Interviewer: The target is a cytosolic protein from Bacilli, or possibly one domain of it.

Target sequence: MANRFVYYVDPTDHFNFKKADVSFKWFPGFSKEQKQKSIKELHQQFLNLNITDKLLEVSSKSEKSIGVKASAFNLKISTVKGHHLSVEQIFQSSKVYKKAGNQNYLLEEGYNSKEMKQKLREIDKDDYMIKYSSFHQDFPLEPKTLFYNWIYINALNQNEEVAKEILKYEAFTDIEFNPKRSFNCQAEACAIYVSLVKQKNLDEALKNIQTFESIVY

Starting minibinder: QSESDLASPESIVREIRKAIRRLGRGSELSRRAPALLRALEEEGNQGAMFRLAALLEKMRRAQ

A model of the two together, with the target as the first chain:
Amino acid sequence: MANRFVYYVDPTDHFNFKKADVSFKWFPGFSKEQKQKSIKELHQQFLNLNITDKLLEVSSKSEKSIGVKASAFNLKISTVKGHHLSVEQIFQSSKVYKKAGNQNYLLEEGYNSKEMKQKLREIDKDDYMIKYSSFHQDFPLEPKTLFYNWIYINALNQNEEVAKEILKYEAFTDIEFNPKRSFNCQAEACAIYVSLVKQKNLDEALKNIQTFESIVY
Amino acid sequence: QSESDLASPESIVREIRKAIRRLGRGSELSRRAPALLRALEEEGNQGAMFRLAALLEKMRRAQ
Repeated sequence: MANRFVYYVDPTDHFNFKKADVSFKWFPGFSKEQKQKSIKELHQQFLNLNITDKLLEVSSKSEKSIGVKASAFNLKISTVKGHHLSVEQIFQSSKVYKKAGNQNYLLEEGYNSKEMKQKLREIDKDDYMIKYSSFHQDFPLEPKTLFYNWIYINALNQNEEVAKEILKYEAFTDIEFNPKRSFNCQAEACAIYVSLVKQKNLDEALKNIQTFESIVY
Repeated sequence: QSESDLASPESIVREIRKAIRRLGRGSELSRRAPALLRALEEEGNQGAMFRLAALLEKMRRAQ
């Protein structure tokens, strides 16, 4: 048995985003097939709660193409020079450490998200973050999910076709996200996005990081 | 990516206006720009900056 959160939007409570802690049968293994079995169990247990049947796995392991396209490894931000950078690449390269400093060079040197995470994991052993820095400005470390959710939601909003499909759903999972090991979850970001759109708060929330924090947190 | 690639508000505005001159103000893509430009330039709306970058890509592809 494993536990994962399901992040959802509650239309009976002003479209606020919420989460449910769901116990389900875990199928061990790293293959897509084993992950999809675990996703099916997680989804069935959530469906038994009778909250909503509009449920989407957002990860590279999703059976739905939209769930794969919306993964932080696939969801892109377009740049002024015409490059397409994944949410994950931007998030990892925006980290600023006390000793190692700015990590933006990881983008210029063509590291993929896995390589960036490996390099930063080594830095994390004897250094600590002091801020995020990207888009010609600095961002705070707290709340711990703030910068990731802001980047992801701006990326989603920039990708109109993906966003249109995401808005058909009311609940989201990420089988790869373990809350005991990490803070940032693309399924949570999707639920926040849907909540903001339904509340008609999206444009206001995206004005700047301070307004985003005040509305979402 | 470099600071210039992730764009300042000034560089985004400049590139969007250049694309409008190329496509003409009447084109469908050019007509989407004025509201976003006002949001960015007059209000400092950072979400508009991201939307303008995506629009710019579409405008460049449209020839």

The structures and outcomes we discuss are computed predictions, plausible but not verified by measurement.

What does Arg32Lys/Asn45His in the binder do to affinity?

Designer: It raises predicted affinity, and this variant becomes the working design. Asn45, in a binder loop, rests against target Lys207. The larger histidine keeps that contact, reaches target Leu206 and hydrogen-bonds to the backbone of target Asp203. Binder position 32 only loses a glancing contact, so His45 is the likelier contributor, though neither replacement is isolated.

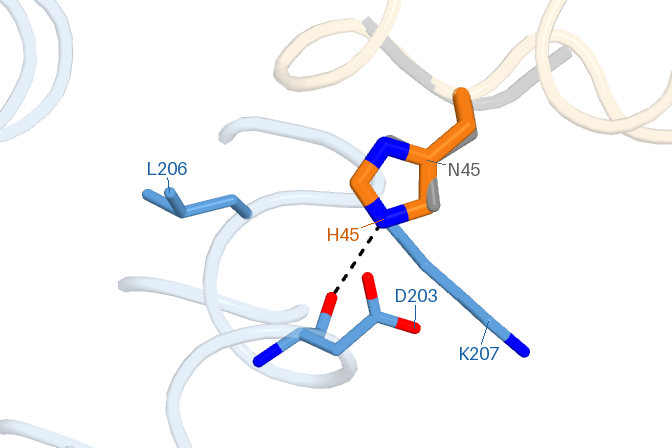
Asn45His, with the old side chain gray, the new one orange, and target Asp203, Leu206 and Lys207 blue. These views use one predicted model apiece and draw its polar contacts as dashes; the text goes by what most predictions agree on, which may be fewer bonds.

Interviewer: Is Glu3Gln/Arg51Leu/Glu57Arg worth synthesizing for tighter binding?

Designer: No, it is predicted to bind far worse. Glu57, in binder helix 3, hydrogen-bonds to target Ser78 and His84. Arginine reverses the charge and loses the Ser78 bond, bonding instead to the backbone of target Gly82. That may be a poor trade, despite Leu51 gaining contact with target Asn157 and Gln158. Binder position 3 stays peripheral.

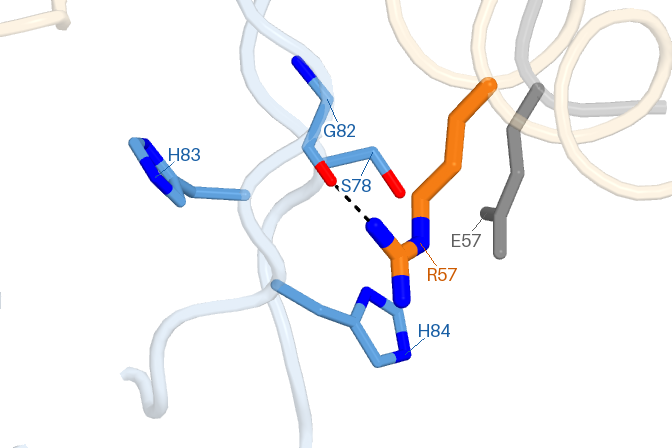
Glu57Arg beside target Ser78, Gly82, His83 and His84.

Interviewer: If I introduce Leu6Lys/Ile12Glu/Arg51Lys, does binding go down?

Designer: Yes, predicted binding drops. Leu6, in the binder's opening loop, lies against target Leu107 and Phe135, and its backbone bonds to target His136. Lysine makes no lasting contact, plausibly because a charge suits that oily patch poorly. A hydrogen bond from Glu12 to target His136 and a salt bridge from Lys51 to target Glu160 do not rescue the variant.

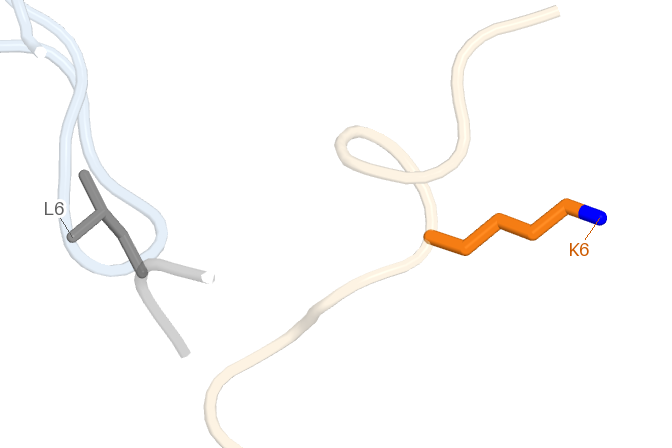
Leu6Lys, with the old binder laid onto the new pose and no target residue near enough to draw.

Interviewer: How does Leu6Asp/Ala7Phe/Phe50Ile affect affinity?

Designer: It greatly reduces expected affinity, and the binder cannot be placed reliably. In the working design, Phe50 of helix 3 sits against target Ile77, Phe135 and Asn154, while Ala7 touches target Val80. Removing that ring, enlarging the alanine and putting a charge at binder position 6 could each do harm.

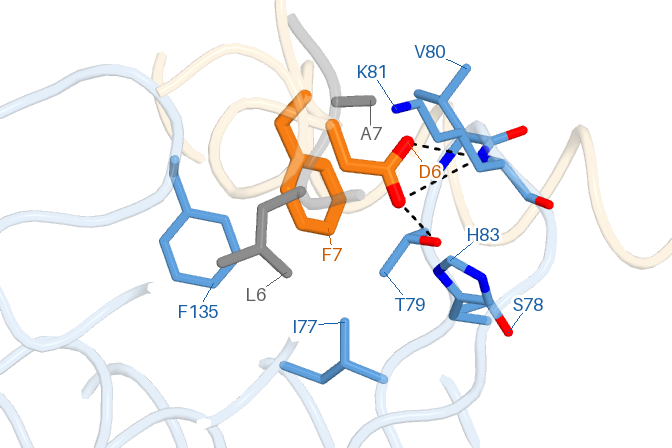
Leu6Asp and Ala7Phe near target Ile77, Val80, Lys81 and Phe135.

Interviewer: Would Glu15Pro/Arg51Glu be worth making?

Designer: No, it is expected to bind much more weakly. Pro15 touches target Val80 as Glu15 does, but proline may distort helix 1. Glu51 loses the arginine's faint contact with target Asn157, and its charge might be repelled by target Glu160. The binder shifts, and its His45 no longer bonds to target Asp203.

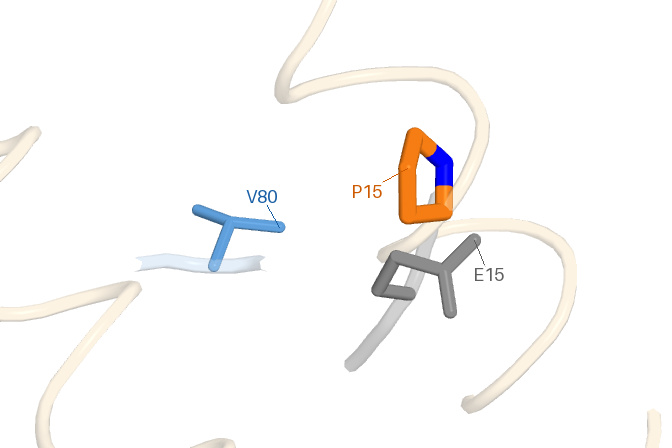
Glu15Pro next to target Val80.

Interviewer: Does binding fall with Ala7Arg/Glu57Arg/Arg61Lys?

Designer: Yes, modelled binding falls. Arg7 gives up the alanine's contact with target Val80 and only grazes target His136. Arg57 again bonds to the backbone of target Gly82, this time losing the hydrogen bonds to both Ser78 and His84. Binder position 61 makes no stable contact either way. Two setbacks now cast suspicion on Arg57, though neither isolates it.

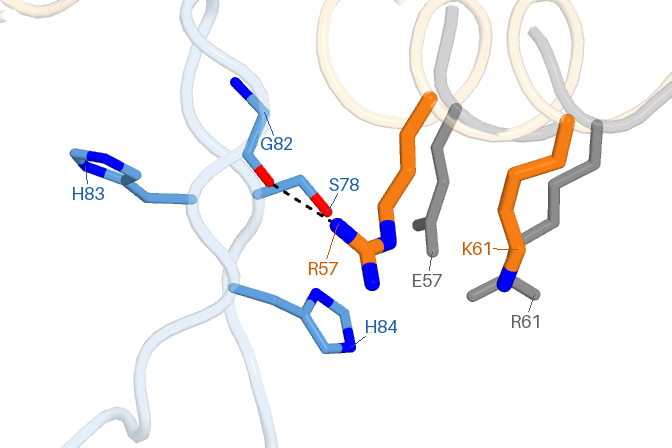
Glu57Arg and Arg61Lys with target Ser78, Gly82, His83 and His84.

Interviewer: What happens to affinity with Phe50Gln/Arg60His?

Designer: Predicted affinity falls sharply, with no dependable binding position. Glutamine puts a polar amide where the ring meets hydrophobic target Ile77 and Phe135. Histidine may also be too short to keep the hydrogen bond from Arg60, in helix 3, to the backbone of target Val80.

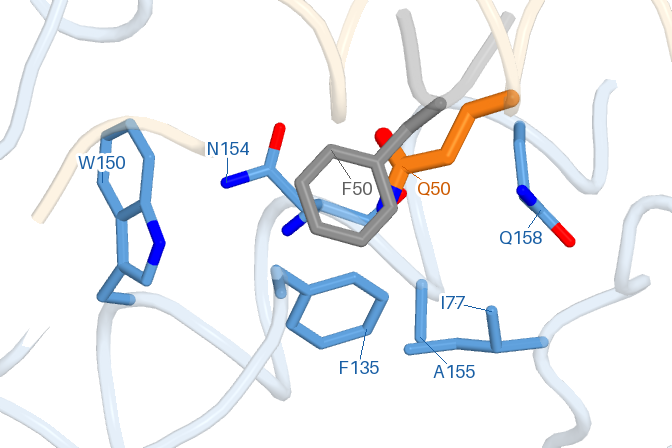
Phe50Gln laid onto the earlier pose, among target Ile77, Phe135, Trp150 and Asn154.

Interviewer: Is Phe50Gln/Arg60Val a candidate for synthesis?

Designer: No, it too is predicted to bind far worse, and its placement is uncertain. Valine's side chain cannot make the arginine's hydrogen bond at all. Gln50 is the shared suspect, but both variants also remove Arg60, so the two losses cannot be separated.

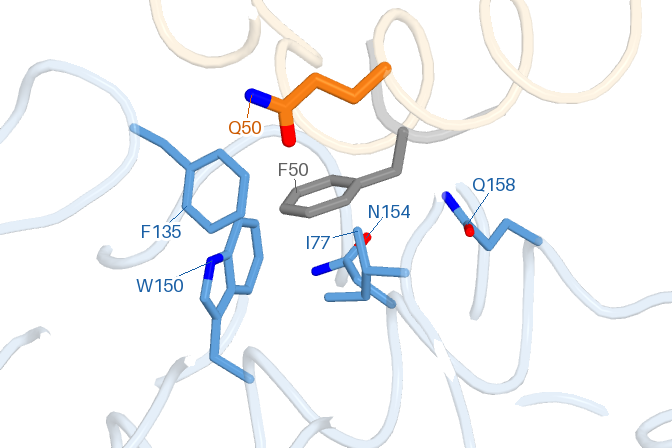
Phe50Gln superimposed on the earlier pose, with target Ile77, Phe135, Asn154 and Gln158.

Interviewer: If I introduce Ala7Pro/Glu57Gln, does binding go down?

Designer: No, predicted binding goes up, and both replacements join the working design. Pro7 leans on target Phe135, whereas alanine touches Val80, and binder Asp5 gains hydrogen bonds to that valine's backbone. Proline may stiffen the loop in a useful shape. Gln57 keeps glutamate's size without its charge, trading bonds to target Ser78 and His84 for one to the Thr79 backbone. Some packing is lost, including binder Ile12 against target Val80, and either replacement could account for the net gain.

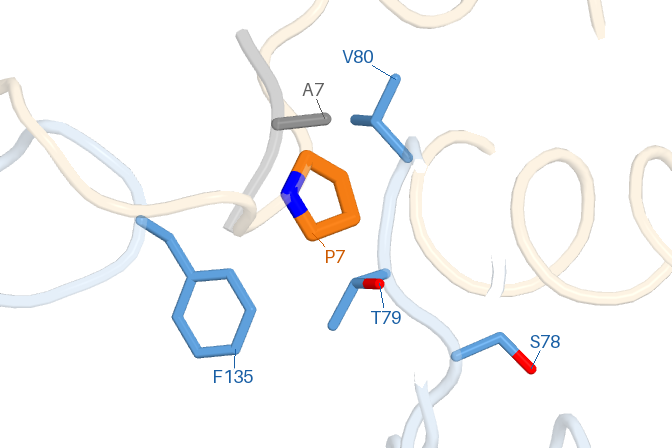
Ala7Pro with target Ser78, Thr79, Val80 and Phe135.

Interviewer: What does Glu43Asp/Phe50Val do to affinity?

Designer: It cuts computed affinity severely, leaving no trustworthy arrangement of the complex. Glu43, in helix 2, only brushes target Lys207, so losing Phe50 is the likelier cause. Valine is hydrophobic but, like isoleucine, probably lacks the reach and flat face to cover target Ile77 and Phe135.

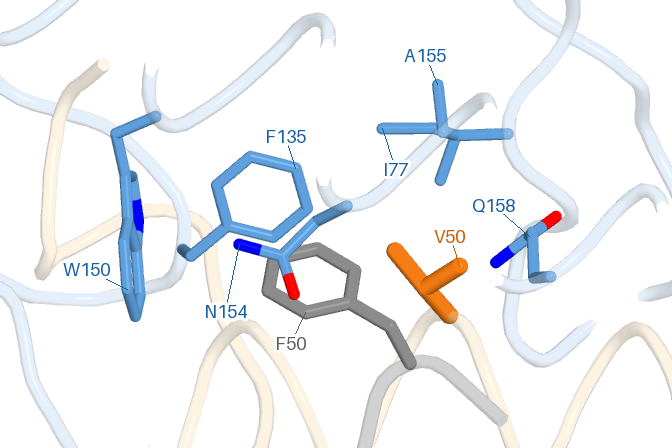
Phe50Val laid onto the earlier pose, near target Ile77, Phe135, Trp150 and Asn154.

Interviewer: Should I make Ser11Val/Ala53Val for tighter binding?

Designer: No, the prediction is much weaker binding. Val11 loses a marginal contact with target Val80. Ala53 in helix 3 scarcely reaches target Ser78, while valine presses against Ser78, Thr79 and Val80. Meanwhile, binder Asp5 loses its bonds to the backbone of target Val80 and Lys81. The extra bulk may disturb that pairing, so more contact need not help.

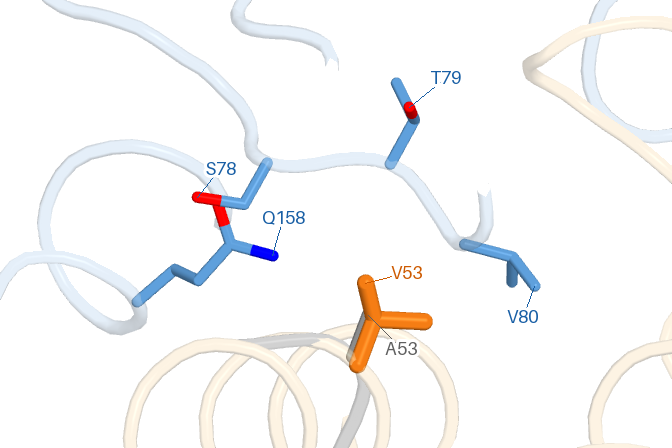
Ala53Val beside target Ser78, Thr79, Val80 and Gln158.

Interviewer: Does Gln1Ser/His45Lys lower binding?

Designer: Yes, predicted binding drops steeply, and the binder's position becomes uncertain. Serine may be too short to replace Gln1's hydrogen bond to target Ser133. Lysine removes the ring that lies against target Leu206 and Lys207, and could bring two positive charges together. This variant alone cannot tell us which matters more.

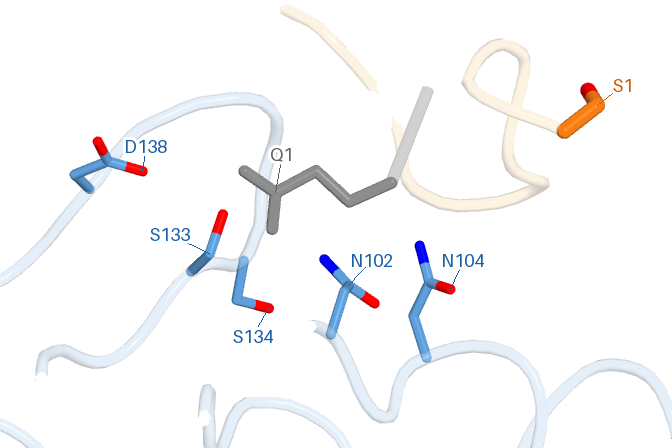
Gln1Ser laid onto the earlier pose, with target Asn104, Ser133, Ser134 and Asp138.

Interviewer: How does affinity respond to Ser4Glu/Pro7Asn/Ser8Tyr?

Designer: It is predicted to fall a long way. Tyr8 keeps the serine's contact with target His136 and adds Phe135, but Asn7 loses the proline's hold on that phenylalanine, and Glu4 finds no steady partner. Binder Asp5 also loses target Thr79 and its backbone-to-backbone bond with Val80. That fits the idea that proline organizes the loop, without proving it.

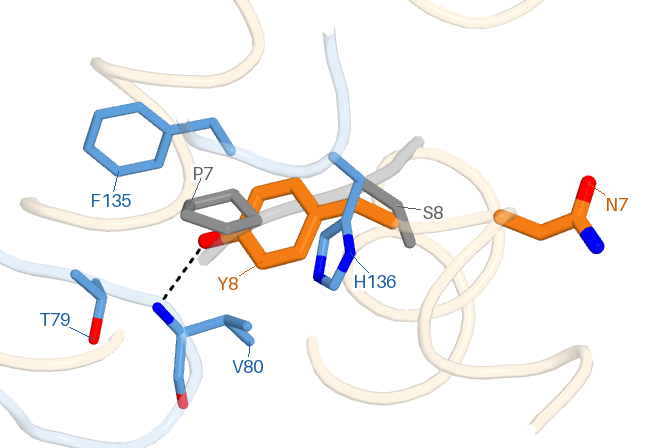
Pro7Asn and Ser8Tyr near target Thr79, Val80, Phe135 and His136, with the old binder laid onto the new pose.

Interviewer: Is Leu6Phe/Pro7Leu/His45Phe worth synthesizing?

Designer: No, it is expected to bind far worse. Phe6 keeps the leucine's contacts and adds target Ile90 and Leu107, while Leu7 meets target Val80 and Lys81 instead of Phe135. Phe45, whose ring lacks histidine's hydrogen-bonding nitrogens, leaves target Asp203, Leu206 and Lys207 for Gln137. The binder shifts, and its Asp5 loses bonds to target Thr79 and Val80. Added hydrophobic surface apparently cannot offset those losses.

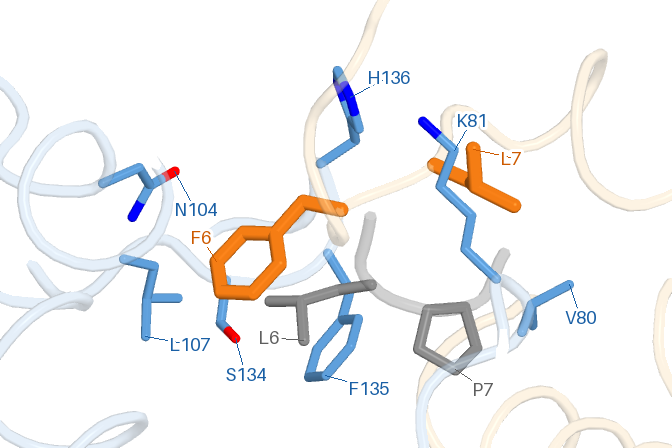
Leu6Phe and Pro7Leu with target Val80, Lys81, Leu107, Phe135 and His136.

Interviewer: If I introduce Gln1Ser/Ser2Ile/Ser4Arg, does binding go down?

Designer: No, modelled binding rises, and this becomes the working design. Ser2 only skims target His136, whereas Ile2 settles against target His83, Leu85, Leu107 and Glu108, bonding to the last through its backbone. Binder position 4 goes from fleeting contacts to a backbone bond with target His136. The new hydrophobic packing plausibly outweighs the loss of Gln1's bond to target Ser133 and some of binder Asp5's bonds, though no replacement is isolated. Since Ser1 is tolerated here, His45Lys looks the likelier problem in Gln1Ser/His45Lys.

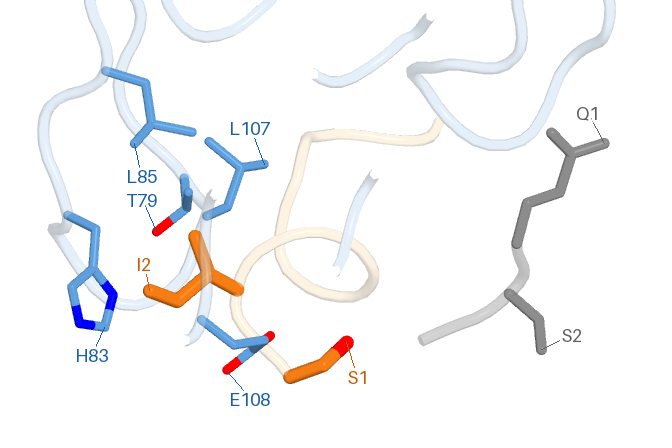
Ser2Ile and Gln1Ser near target His83, Leu85, Leu107 and Glu108, with the old binder laid onto the new pose.

Interviewer: Which design is best overall?

Designer: This one, carrying Gln1Ser/Ser2Ile/Ser4Arg/Ala7Pro/Arg32Lys/Asn45His/Glu57Gln. It is predicted to bind far better than the starting design, with a confidently modelled interface.

Final sequence: SIERDLPSPESIVREIRKAIRRLGRGSELSRKAPALLRALEEEGHQGAMFRLAALLQKMRRAQ

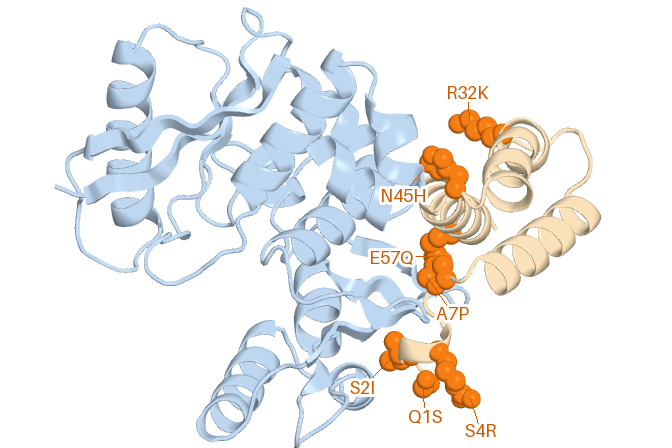
The whole final complex, with the target pale blue, the binder pale orange and side chains that differ from the start as orange spheres.

Interviewer: What does this target want from a binder?

Designer: In the opening loop, the predictions favor hydrophobic Ile2, Leu6 and Pro7 against target Leu85, Leu107 and Phe135, with backbone hydrogen bonds to target Val80 and His136. At binder position 45, they favor histidine, which can both pack and hydrogen-bond, while neighboring Gln46 and Gly47 pair with the backbone of target Lys207 and Leu206. In helix 3, they favor aromatic Phe50 against target Ile77 and Phe135, a small residue at 53, glutamine or glutamate at 57, and Arg60 reaching the backbone of target Val80.

They disfavor a charge at binder position 6, proline at 15, lysine or phenylalanine at 45, loss of the ring at 50, extra bulk at 53 and arginine at 57. Each of these is inferred from combined replacements. Overall, the predictions favor added packing that preserves the backbone-to-backbone bond between binder Asp5 and target Val80.